# Shaping a nanobody against a bacterial lipocalin-like protein

The target is a lipocalin-like domain-containing protein from Capnocytophaga canimorsus. The binding site spans several strands and their neighboring loops, mixing hydrophobic side chains with charged ones.

Target sequence: MNKLTVFIFVLLLGCQKLPSVQKTDLLGVWQLEAIRVGGKAINLSGKPMDLGNCLSQATLTFKENNVKITAYPTAYDCEDSEVIENELPYEIKKNEIILAGKKVHKIIKGKLVMETQRDGLTYLTIYKKVSS

Starting nanobody, 124 residues: EVQLVESGGGLVRAGGSLRLSCAASLRDSFIRVVAMGWFRQDPGKEREFVAAIGMLRGRTSYPDSVKGRFTISKDNARNAVYLQMNNLKPEDTAVYYCAVIVFSFVGQQPEYYWGQGTQVTVSS

Folding the sequences together gives this model.
Amino acid sequence: MNKLTVFIFVLLLGCQKLPSVQKTDLLGVWQLEAIRVGGKAINLSGKPMDLGNCLSQATLTFKENNVKITAYPTAYDCEDSEVIENELPYEIKKNEIILAGKKVHKIIKGKLVMETQRDGLTYLTIYKKVSS
Amino acid sequence: EVQLVESGGGLVRAGGSLRLSCAASLRDSFIRVVAMGWFRQDPGKEREFVAAIGMLRGRTSYPDSVKGRFTISKDNARNAVYLQMNNLKPEDTAVYYCAVIVFSFVGQQPEYYWGQGTQVTVSS
Repeated sequence: MNKLTVFIFVLLLGCQKLPSVQKTDLLGVWQLEAIRVGGKAINLSGKPMDLGNCLSQATLTFKENNVKITAYPTAYDCEDSEVIENELPYEIKKNEIILAGKKVHKIIKGKLVMETQRDGLTYLTIYKKVSS
Repeated sequence: EVQLVESGGGLVRAGGSLRLSCAASLRDSFIRVVAMGWFRQDPGKEREFVAAIGMLRGRTSYPDSVKGRFTISKDNARNAVYLQMNNLKPEDTAVYYCAVIVFSFVGQQPEYYWGQGTQVTVSS
């Protein structure tokens, strides 16, 4: 059974033997790498307010007590788009990072991963670390 | 999380005017309204884009079918948008839906919400 199969089983079964999150591994900048629905990467194009390439510039910057979230959600053109930012508190509880007491994130094979449910579908939002 | 309240539809004769309104109510301080707009739909057809406005910089977009006749405007204090529809034609008859894009900082993603729709009927 390869590492990919173990990864899928951990996510699908909810059974985790993930190590505790160390703050030093979390601190820094994480960039949106992928959003997956049902195992397929999602493309948000096809709407007049398409967020296409601008989502790839979205970042999470973890600081000591807060995370800064930077995004370009109204991008008609990323160069001419509006940037929005906010800071949220987070907590680390063992293998979980909890944003604003609501959204659980985990570090899985060096990626920051969040699972959400919307309209009966499971979304995976995946970030890669780009600086400490 | 987001509720949309639409108003302003009705019956009007060709050449007339109507003004549609839509306001977004937010229940969460970690949500930002980033764009609002209008779509319209005839029964049995796909929704057609009508107008959009960016809520921060105020950039507008219209298809050729309404350009010069329809004007979208915003009120950031109310999270509201307005569609002024002038020189209405029978082909403008449709259910008009308000749409909003918000960014959820907690969810780290855009979310899309639709109003219930308001009927616009243009008689010849």

Numbering runs sequentially along each chain, not by an antibody scheme. Every structure and every shift in binding described here comes from computation, with nothing measured. Each step is compared with the reference, the best design up to that point.

## Arg32Gln/Gly54Arg

If we introduce Arg32Gln/Gly54Arg, does predicted binding go down? No, it goes up, and this design becomes the reference.

In CDR1, Gln32 rests against the target's Ile84, which the arginine only grazed. In CDR2, Gly54 hardly reached the target's Tyr76, whereas Arg54 lies against it and forms both a salt bridge and a backbone hydrogen bond with the target's Asp80. A long, positive side chain plausibly suits this acidic stretch, though either change could account for the gain.

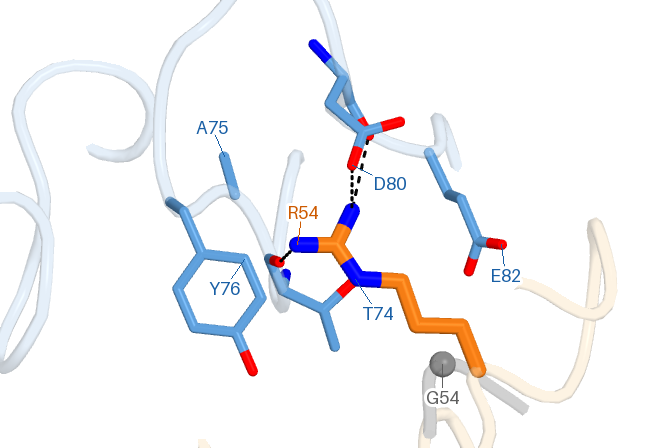
Gly54Arg near the target's Tyr76, Asp80 and Glu82, with the old side chain gray, the new one orange and target residues blue. Dashes in these pictures mark polar contacts in a single prediction; the discussion ignores those that don't recur across predictions.

## Phe30Val/Leu56His

Compared with the reference, does Phe30Val/Leu56His improve predicted binding? No, it declines.

Phe30 in CDR1 covers the target's Leu88 and Ala100, but the shorter valine reaches only Leu88. His56 in CDR2 sits against the target's Glu82, as leucine did. The binder's Val106 also loses the target's Leu88 and Lys103, so thinner hydrophobic coverage may be the cost.

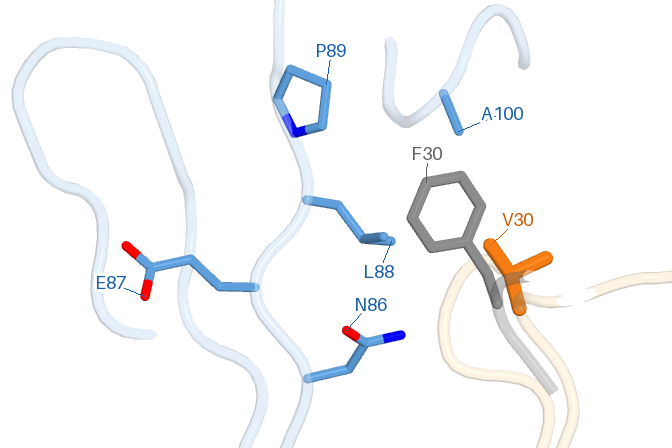
Phe30Val beside the target's Leu88 and Ala100.

## Val34Pro/Phe105Trp

Does Val34Pro/Phe105Trp weaken or strengthen the modelled grip? It weakens it.

Pro34 in CDR1 keeps valine's contact with the target's Pro73 and adds Thr74. Trp105 in CDR3 meets the same target residues as phenylalanine: Ile69, Ile84, Glu85 and Asn86. These contacts do not explain the decline. Nearby, the binder's Val106 and Gln108 lose the target's Leu88 and Met114 respectively, perhaps because the larger ring disturbs CDR3.

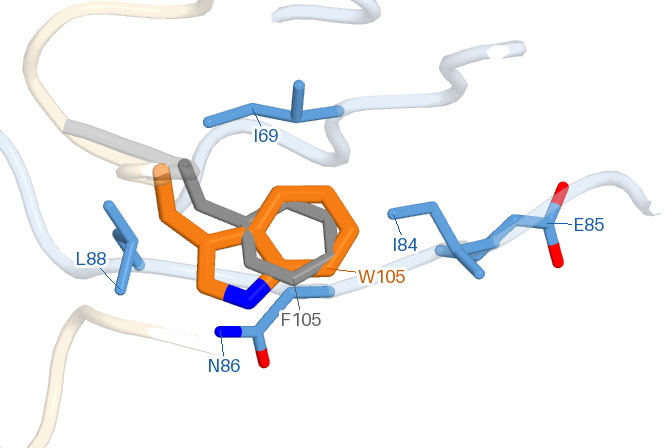
Phe105Trp among the target's Ile69, Ile84 and Asn86.

## Val34Pro/Arg57Phe

Is Val34Pro/Arg57Phe expected to help or harm binding? It harms it severely.

In the reference, the binder's Val34 touches the target's Pro73, and Arg57 in CDR2 leans on the target's Glu82 with a backbone hydrogen bond. The variant yields no reliable bound structure, so there are no new contacts to inspect. Both designs carrying Pro34 fare worse, but neither tests it alone.

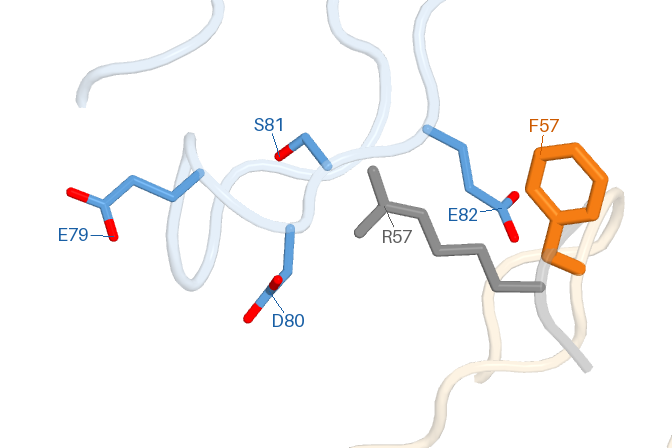
Arg57Phe near the target's Asp80, Ser81 and Glu82.

## Arg57Val/Arg59Asp

Does Arg57Val/Arg59Asp reduce how well the binder is predicted to hold on? No, the hold is about the same, and the reference stays.

Val57 only brushes the target's Glu82, without the arginine's backbone hydrogen bond. Asp59, also in CDR2, gives up a salt bridge to the target's Asp80 and finds no lasting partner. Neither arginine seems essential here, despite the acidic surface facing them.

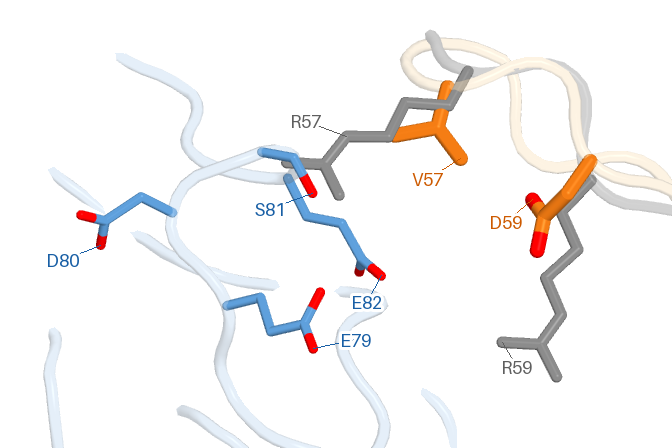
Arg57Val/Arg59Asp alongside the target's Glu79, Asp80 and Glu82.

## Arg57Ser/Gln108Leu

If we make Arg57Ser/Gln108Leu, does computed binding drop? No, it rises, giving a new reference.

Ser57 keeps the backbone hydrogen bond to the target's Glu82 and also bonds to it through its small hydroxyl side chain. In CDR3, Gln108 sat against the target's Leu60, Ile69 and Met114 while hydrogen bonding to His105 and Tyr127. Leu108 exchanges those side-chain bonds and Met114 for nonpolar contact with the target's Leu99, His105 and Tyr127, plus a backbone hydrogen bond to Tyr127.

Leucine seems a reasonable fit for this largely hydrophobic pocket, but the binder also shifts position, and the credit cannot be divided.

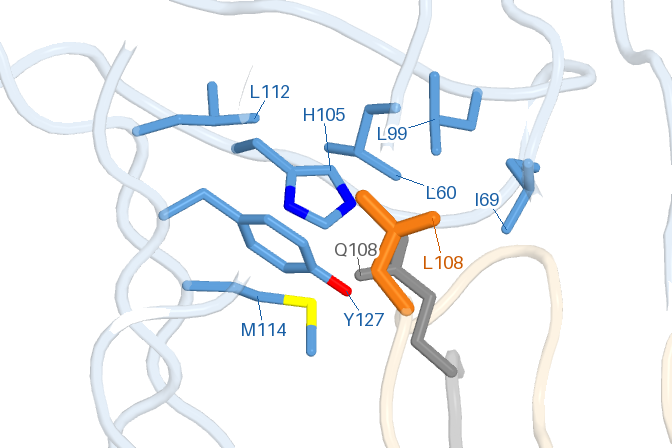
Gln108Leu among the target's Leu60, Ile69, Leu99, His105 and Tyr127.

## Arg54Ile/Gly107Leu

Does the Arg54Ile/Gly107Leu version improve on the reference's predicted binding? No, it falls behind.

The binder's Arg54 now forms a salt bridge with the target's Asp77 and a hydrogen bond to the backbone of Asp80. Isoleucine can make neither and simply rests on the target's Thr74 and Tyr76. Leu107 in CDR3 presses on the target's Lys103 and Met114, which glycine scarcely reached. The lost polar bonds may outweigh that added contact.

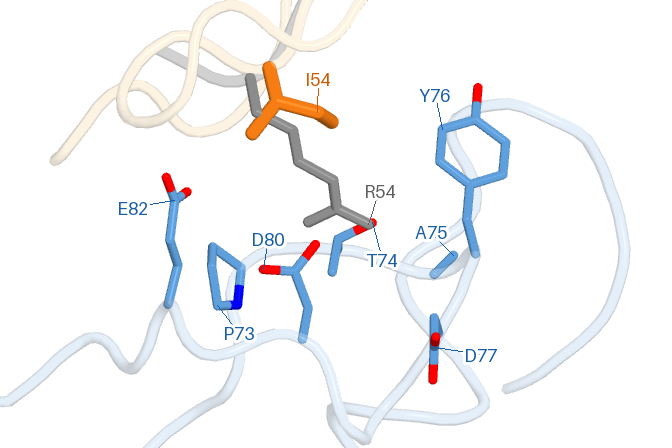
Arg54Ile near the target's Thr74, Tyr76, Asp77 and Asp80.

## Tyr112Asp/Tyr113Asp

Would Tyr112Asp/Tyr113Asp loosen or tighten the predicted grip? It loosens it greatly.

At the end of CDR3, Tyr112 lies on the target's Leu51 and Gly52, while Tyr113 skims the target's Arg118. Neither aspartate keeps a stable contact. The binder moves, and its Val106 loses a backbone hydrogen bond to the target's His105. Short, charged side chains probably cannot replace the rings, either against the target or in supporting the loop.

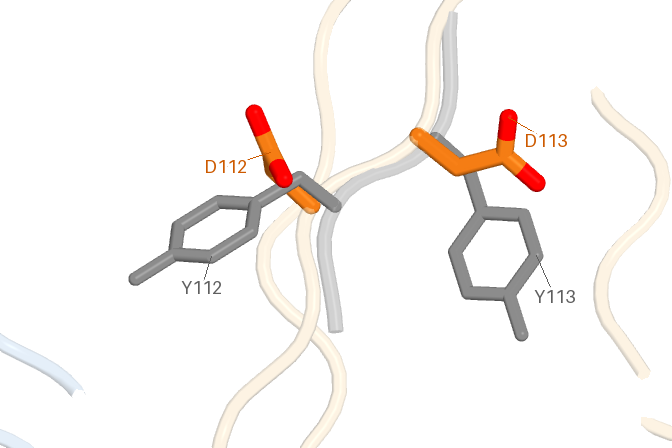
Tyr112Asp/Tyr113Asp, with the old binder laid onto the new pose and no target residue close enough to draw.

## Arg54Lys/Glu111Lys

Does Arg54Lys/Glu111Lys help or harm binding in the model? It harms it.

The binder's Lys54 forms salt bridges with the target's Asp77 and Asp80, but loses arginine's hydrogen bond to the Asp80 backbone and its contact with Ala75 and Glu82. Charge alone may not replace arginine's broad, flat tip. In CDR3, Lys111 stays at the fringe of the target's Arg118, as glutamate did, but now carries the same charge, which could also contribute.

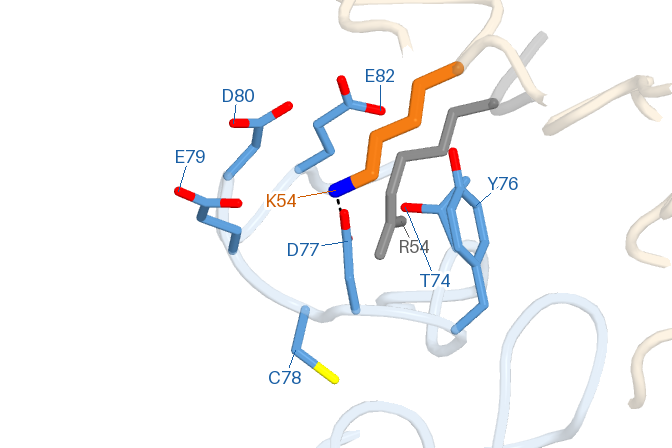
Arg54Lys facing the target's Tyr76, Asp77 and Asp80.

## Leu108Phe/Gln109Asn

Is the predicted hold reduced by Leu108Phe/Gln109Asn? Yes, sharply.

The binder's Phe108 still touches the target's Leu60, Ile69 and Tyr127, but loses Leu99, His105 and the backbone hydrogen bond to Tyr127. Its neighbor Gln109 contacted the target's Met114 and hydrogen bonded to Thr125, whereas the shorter asparagine engages nothing consistently. The binder shifts, possibly because a rigid ring fits the pocket less well than leucine or glutamine.

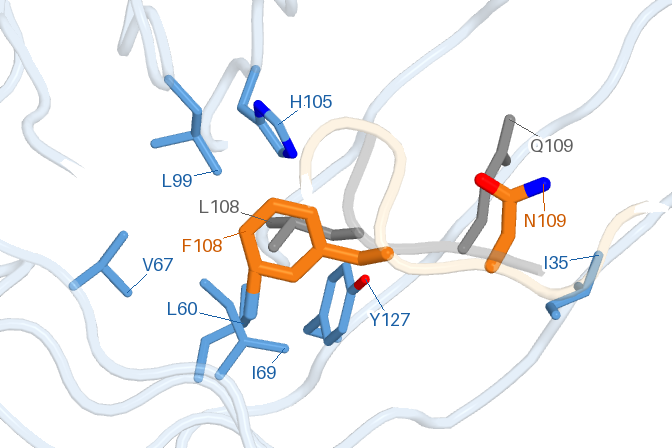
Leu108Phe/Gln109Asn near the target's Leu60, Ile69, Leu99 and Tyr127.

## Ser57Asn/Phe105Leu

So if we introduce Ser57Asn/Phe105Leu, does expected binding go down? Yes, it drops steeply.

In the reference, the binder's Ser57 hydrogen bonds to the target's Glu82, and Phe105 spreads over the target's Ile69 and Ile84 through Asn86. No trustworthy pose emerges for the variant. Since position 57 has already tolerated quite different side chains, losing the phenyl ring is the likelier cause, though that remains an inference.

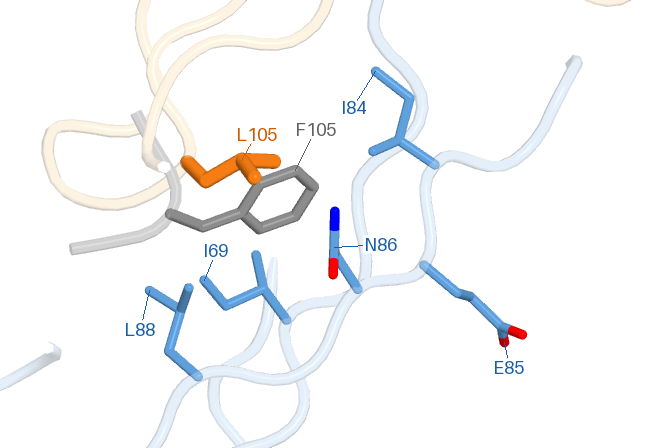
Phe105Leu beside the target's Ile69, Ile84 and Asn86.

## Ser57Arg/Val106Ala

Next to the reference, is Ser57Arg/Val106Ala predicted to bind better? No, much worse.

The restored Arg57 leans on the target's Glu82 without serine's hydrogen bonds. In CDR3, Val106 nestles against the target's Leu99, Lys102 and Lys103 and makes a backbone hydrogen bond to His105, while alanine only skims Lys103 and His105. Valine's branched side chain probably helps seat the loop, but the loss at position 57 may matter too.

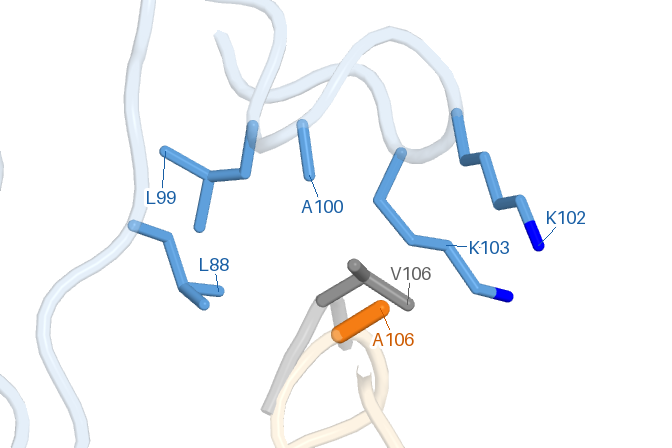
Val106Ala near the target's Leu99, Lys102 and Lys103.

## Ile101Lys/Leu108Gln

Does Ile101Lys/Leu108Gln weaken or strengthen the computed grip? It strengthens it, and this design becomes the reference.

In CDR3, Ile101 rested on the target's Ala75 and Tyr76. Lys101 instead hydrogen bonds to the backbone of the target's Gly52 and Pro73, where carbonyl oxygens are natural partners for its amino group. The returning Gln108 recovers its hydrogen bonds to the target's His105 and Tyr127.

The binder settles differently, bringing its framework Phe39 onto the target's Pro48 and restoring a salt bridge from its Asp28 to the target's Lys102. Both leucine and glutamine at 108 have now featured in gains, so the better choice may depend on the surrounding residues.

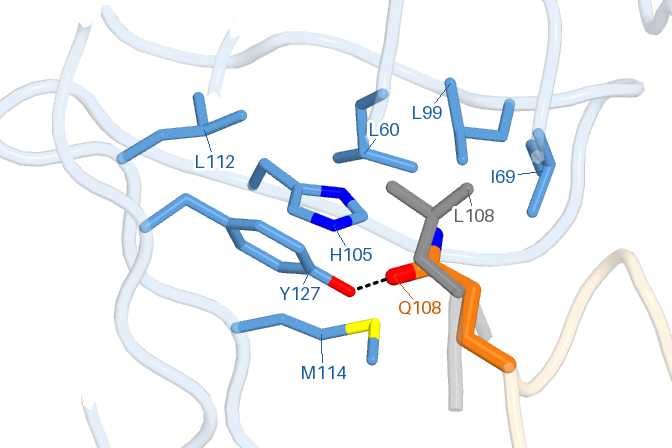
Leu108Gln among the target's Leu60, Ile69, His105, Met114 and Tyr127.

## Phe103Tyr/Gln109Arg

Does Phe103Tyr/Gln109Arg help or hurt predicted binding? It hurts.

Tyr103 in CDR3 keeps phenylalanine's contacts with the target's Ala71 and Ile84 and adds Pro73. The binder's Gln109 now lies against the target's Arg118, so arginine there brings like charges together. That repulsion is a plausible cause, and the binder's Lys101 also loses its bond to the target's Gly52.

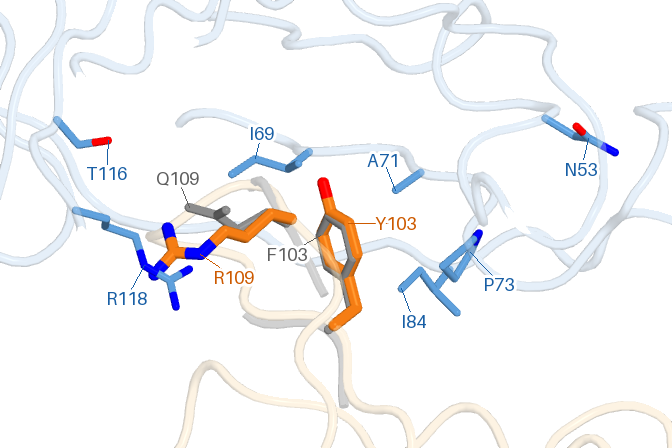
Phe103Tyr/Gln109Arg near the target's Ala71, Pro73, Ile84 and Arg118.

## Met36Ala/Gln109Trp

Does Met36Ala/Gln109Trp lessen the modelled hold on the target? Yes, by a wide margin.

Met36 in CDR1 just reaches the target's Met49, and alanine loses even that. The binder's Trp109 keeps glutamine's contact with the target's Arg118 and adds Ile35 and Tyr123. Yet the pose moves, separating the binder's Phe39 and Lys101 from the target's Pro48 and Gly52 respectively. The bulky ring may displace the binder, or removing methionine may unsettle its fold.

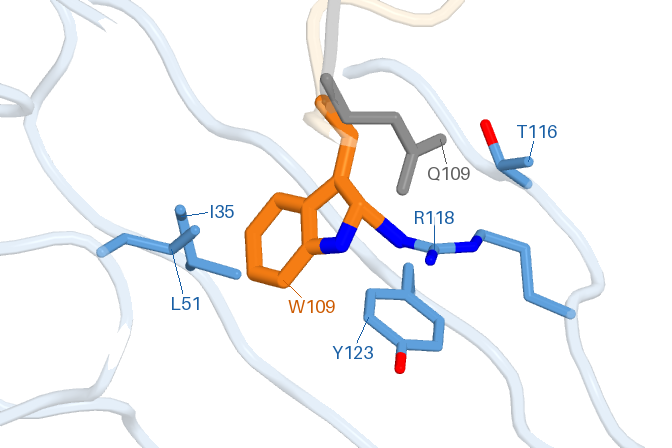
Gln109Trp beside the target's Ile35, Arg118 and Tyr123.

## The final design

The best design overall carries Arg32Gln/Gly54Arg/Arg57Ser/Ile101Lys. It is predicted to bind far better than the starting nanobody, although its modelled interface is only moderately certain.

Final sequence: EVQLVESGGGLVRAGGSLRLSCAASLRDSFIQVVAMGWFRQDPGKEREFVAAIRMLSGRTSYPDSVKGRFTISKDNARNAVYLQMNNLKPEDTAVYYCAVKVFSFVGQQPEYYWGQGTQVTVSS

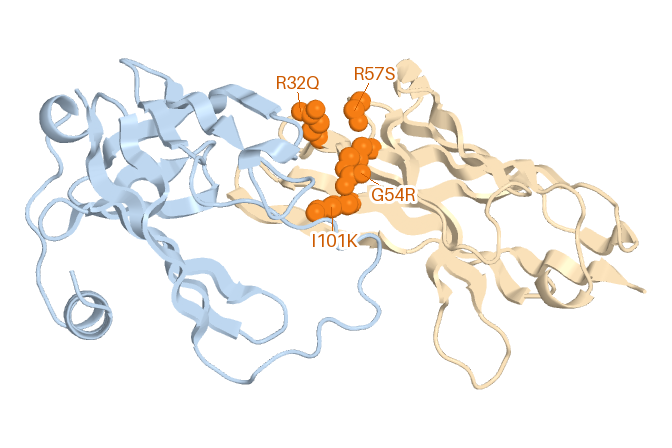
The whole final complex, with the target pale blue, the binder pale orange and side chains that differ from the start as orange spheres.

## What this target wants

The predictions favor a CDR3 that lays hydrophobic side chains across the target's strands: Phe103 on Ala71 and Ile84, Phe105 on Ile69 and Ile84, and Val106 against Leu88, Lys102 and Lys103. Binder position 108 suits a medium-sized, flexible residue, glutamine or leucine, in the pocket by the target's Leu60 and Tyr127.

Around this core, they favor polar groups that reach the target's backbone. The binder's Lys101 bonds to the target's Gly52 and Pro73, Ser57 to Glu82, and Arg54 to Thr74, with no salt bridge from Arg54 in the final pose. At the edges, the binder's Phe30 covers the target's Leu88 and Ala100, Tyr112 meets Pro48, and Gln109 sits against Arg118.

The predictions argue against shrinking the binder's Phe30 or Val106, resizing Phe105, or replacing Arg54 or Gln109. They also disfavor proline at 34, a ring at 108, aspartates at 112 and 113, and positive charge near the target's Arg118. Because every change came paired with another, these preferences are best treated as leads to test singly.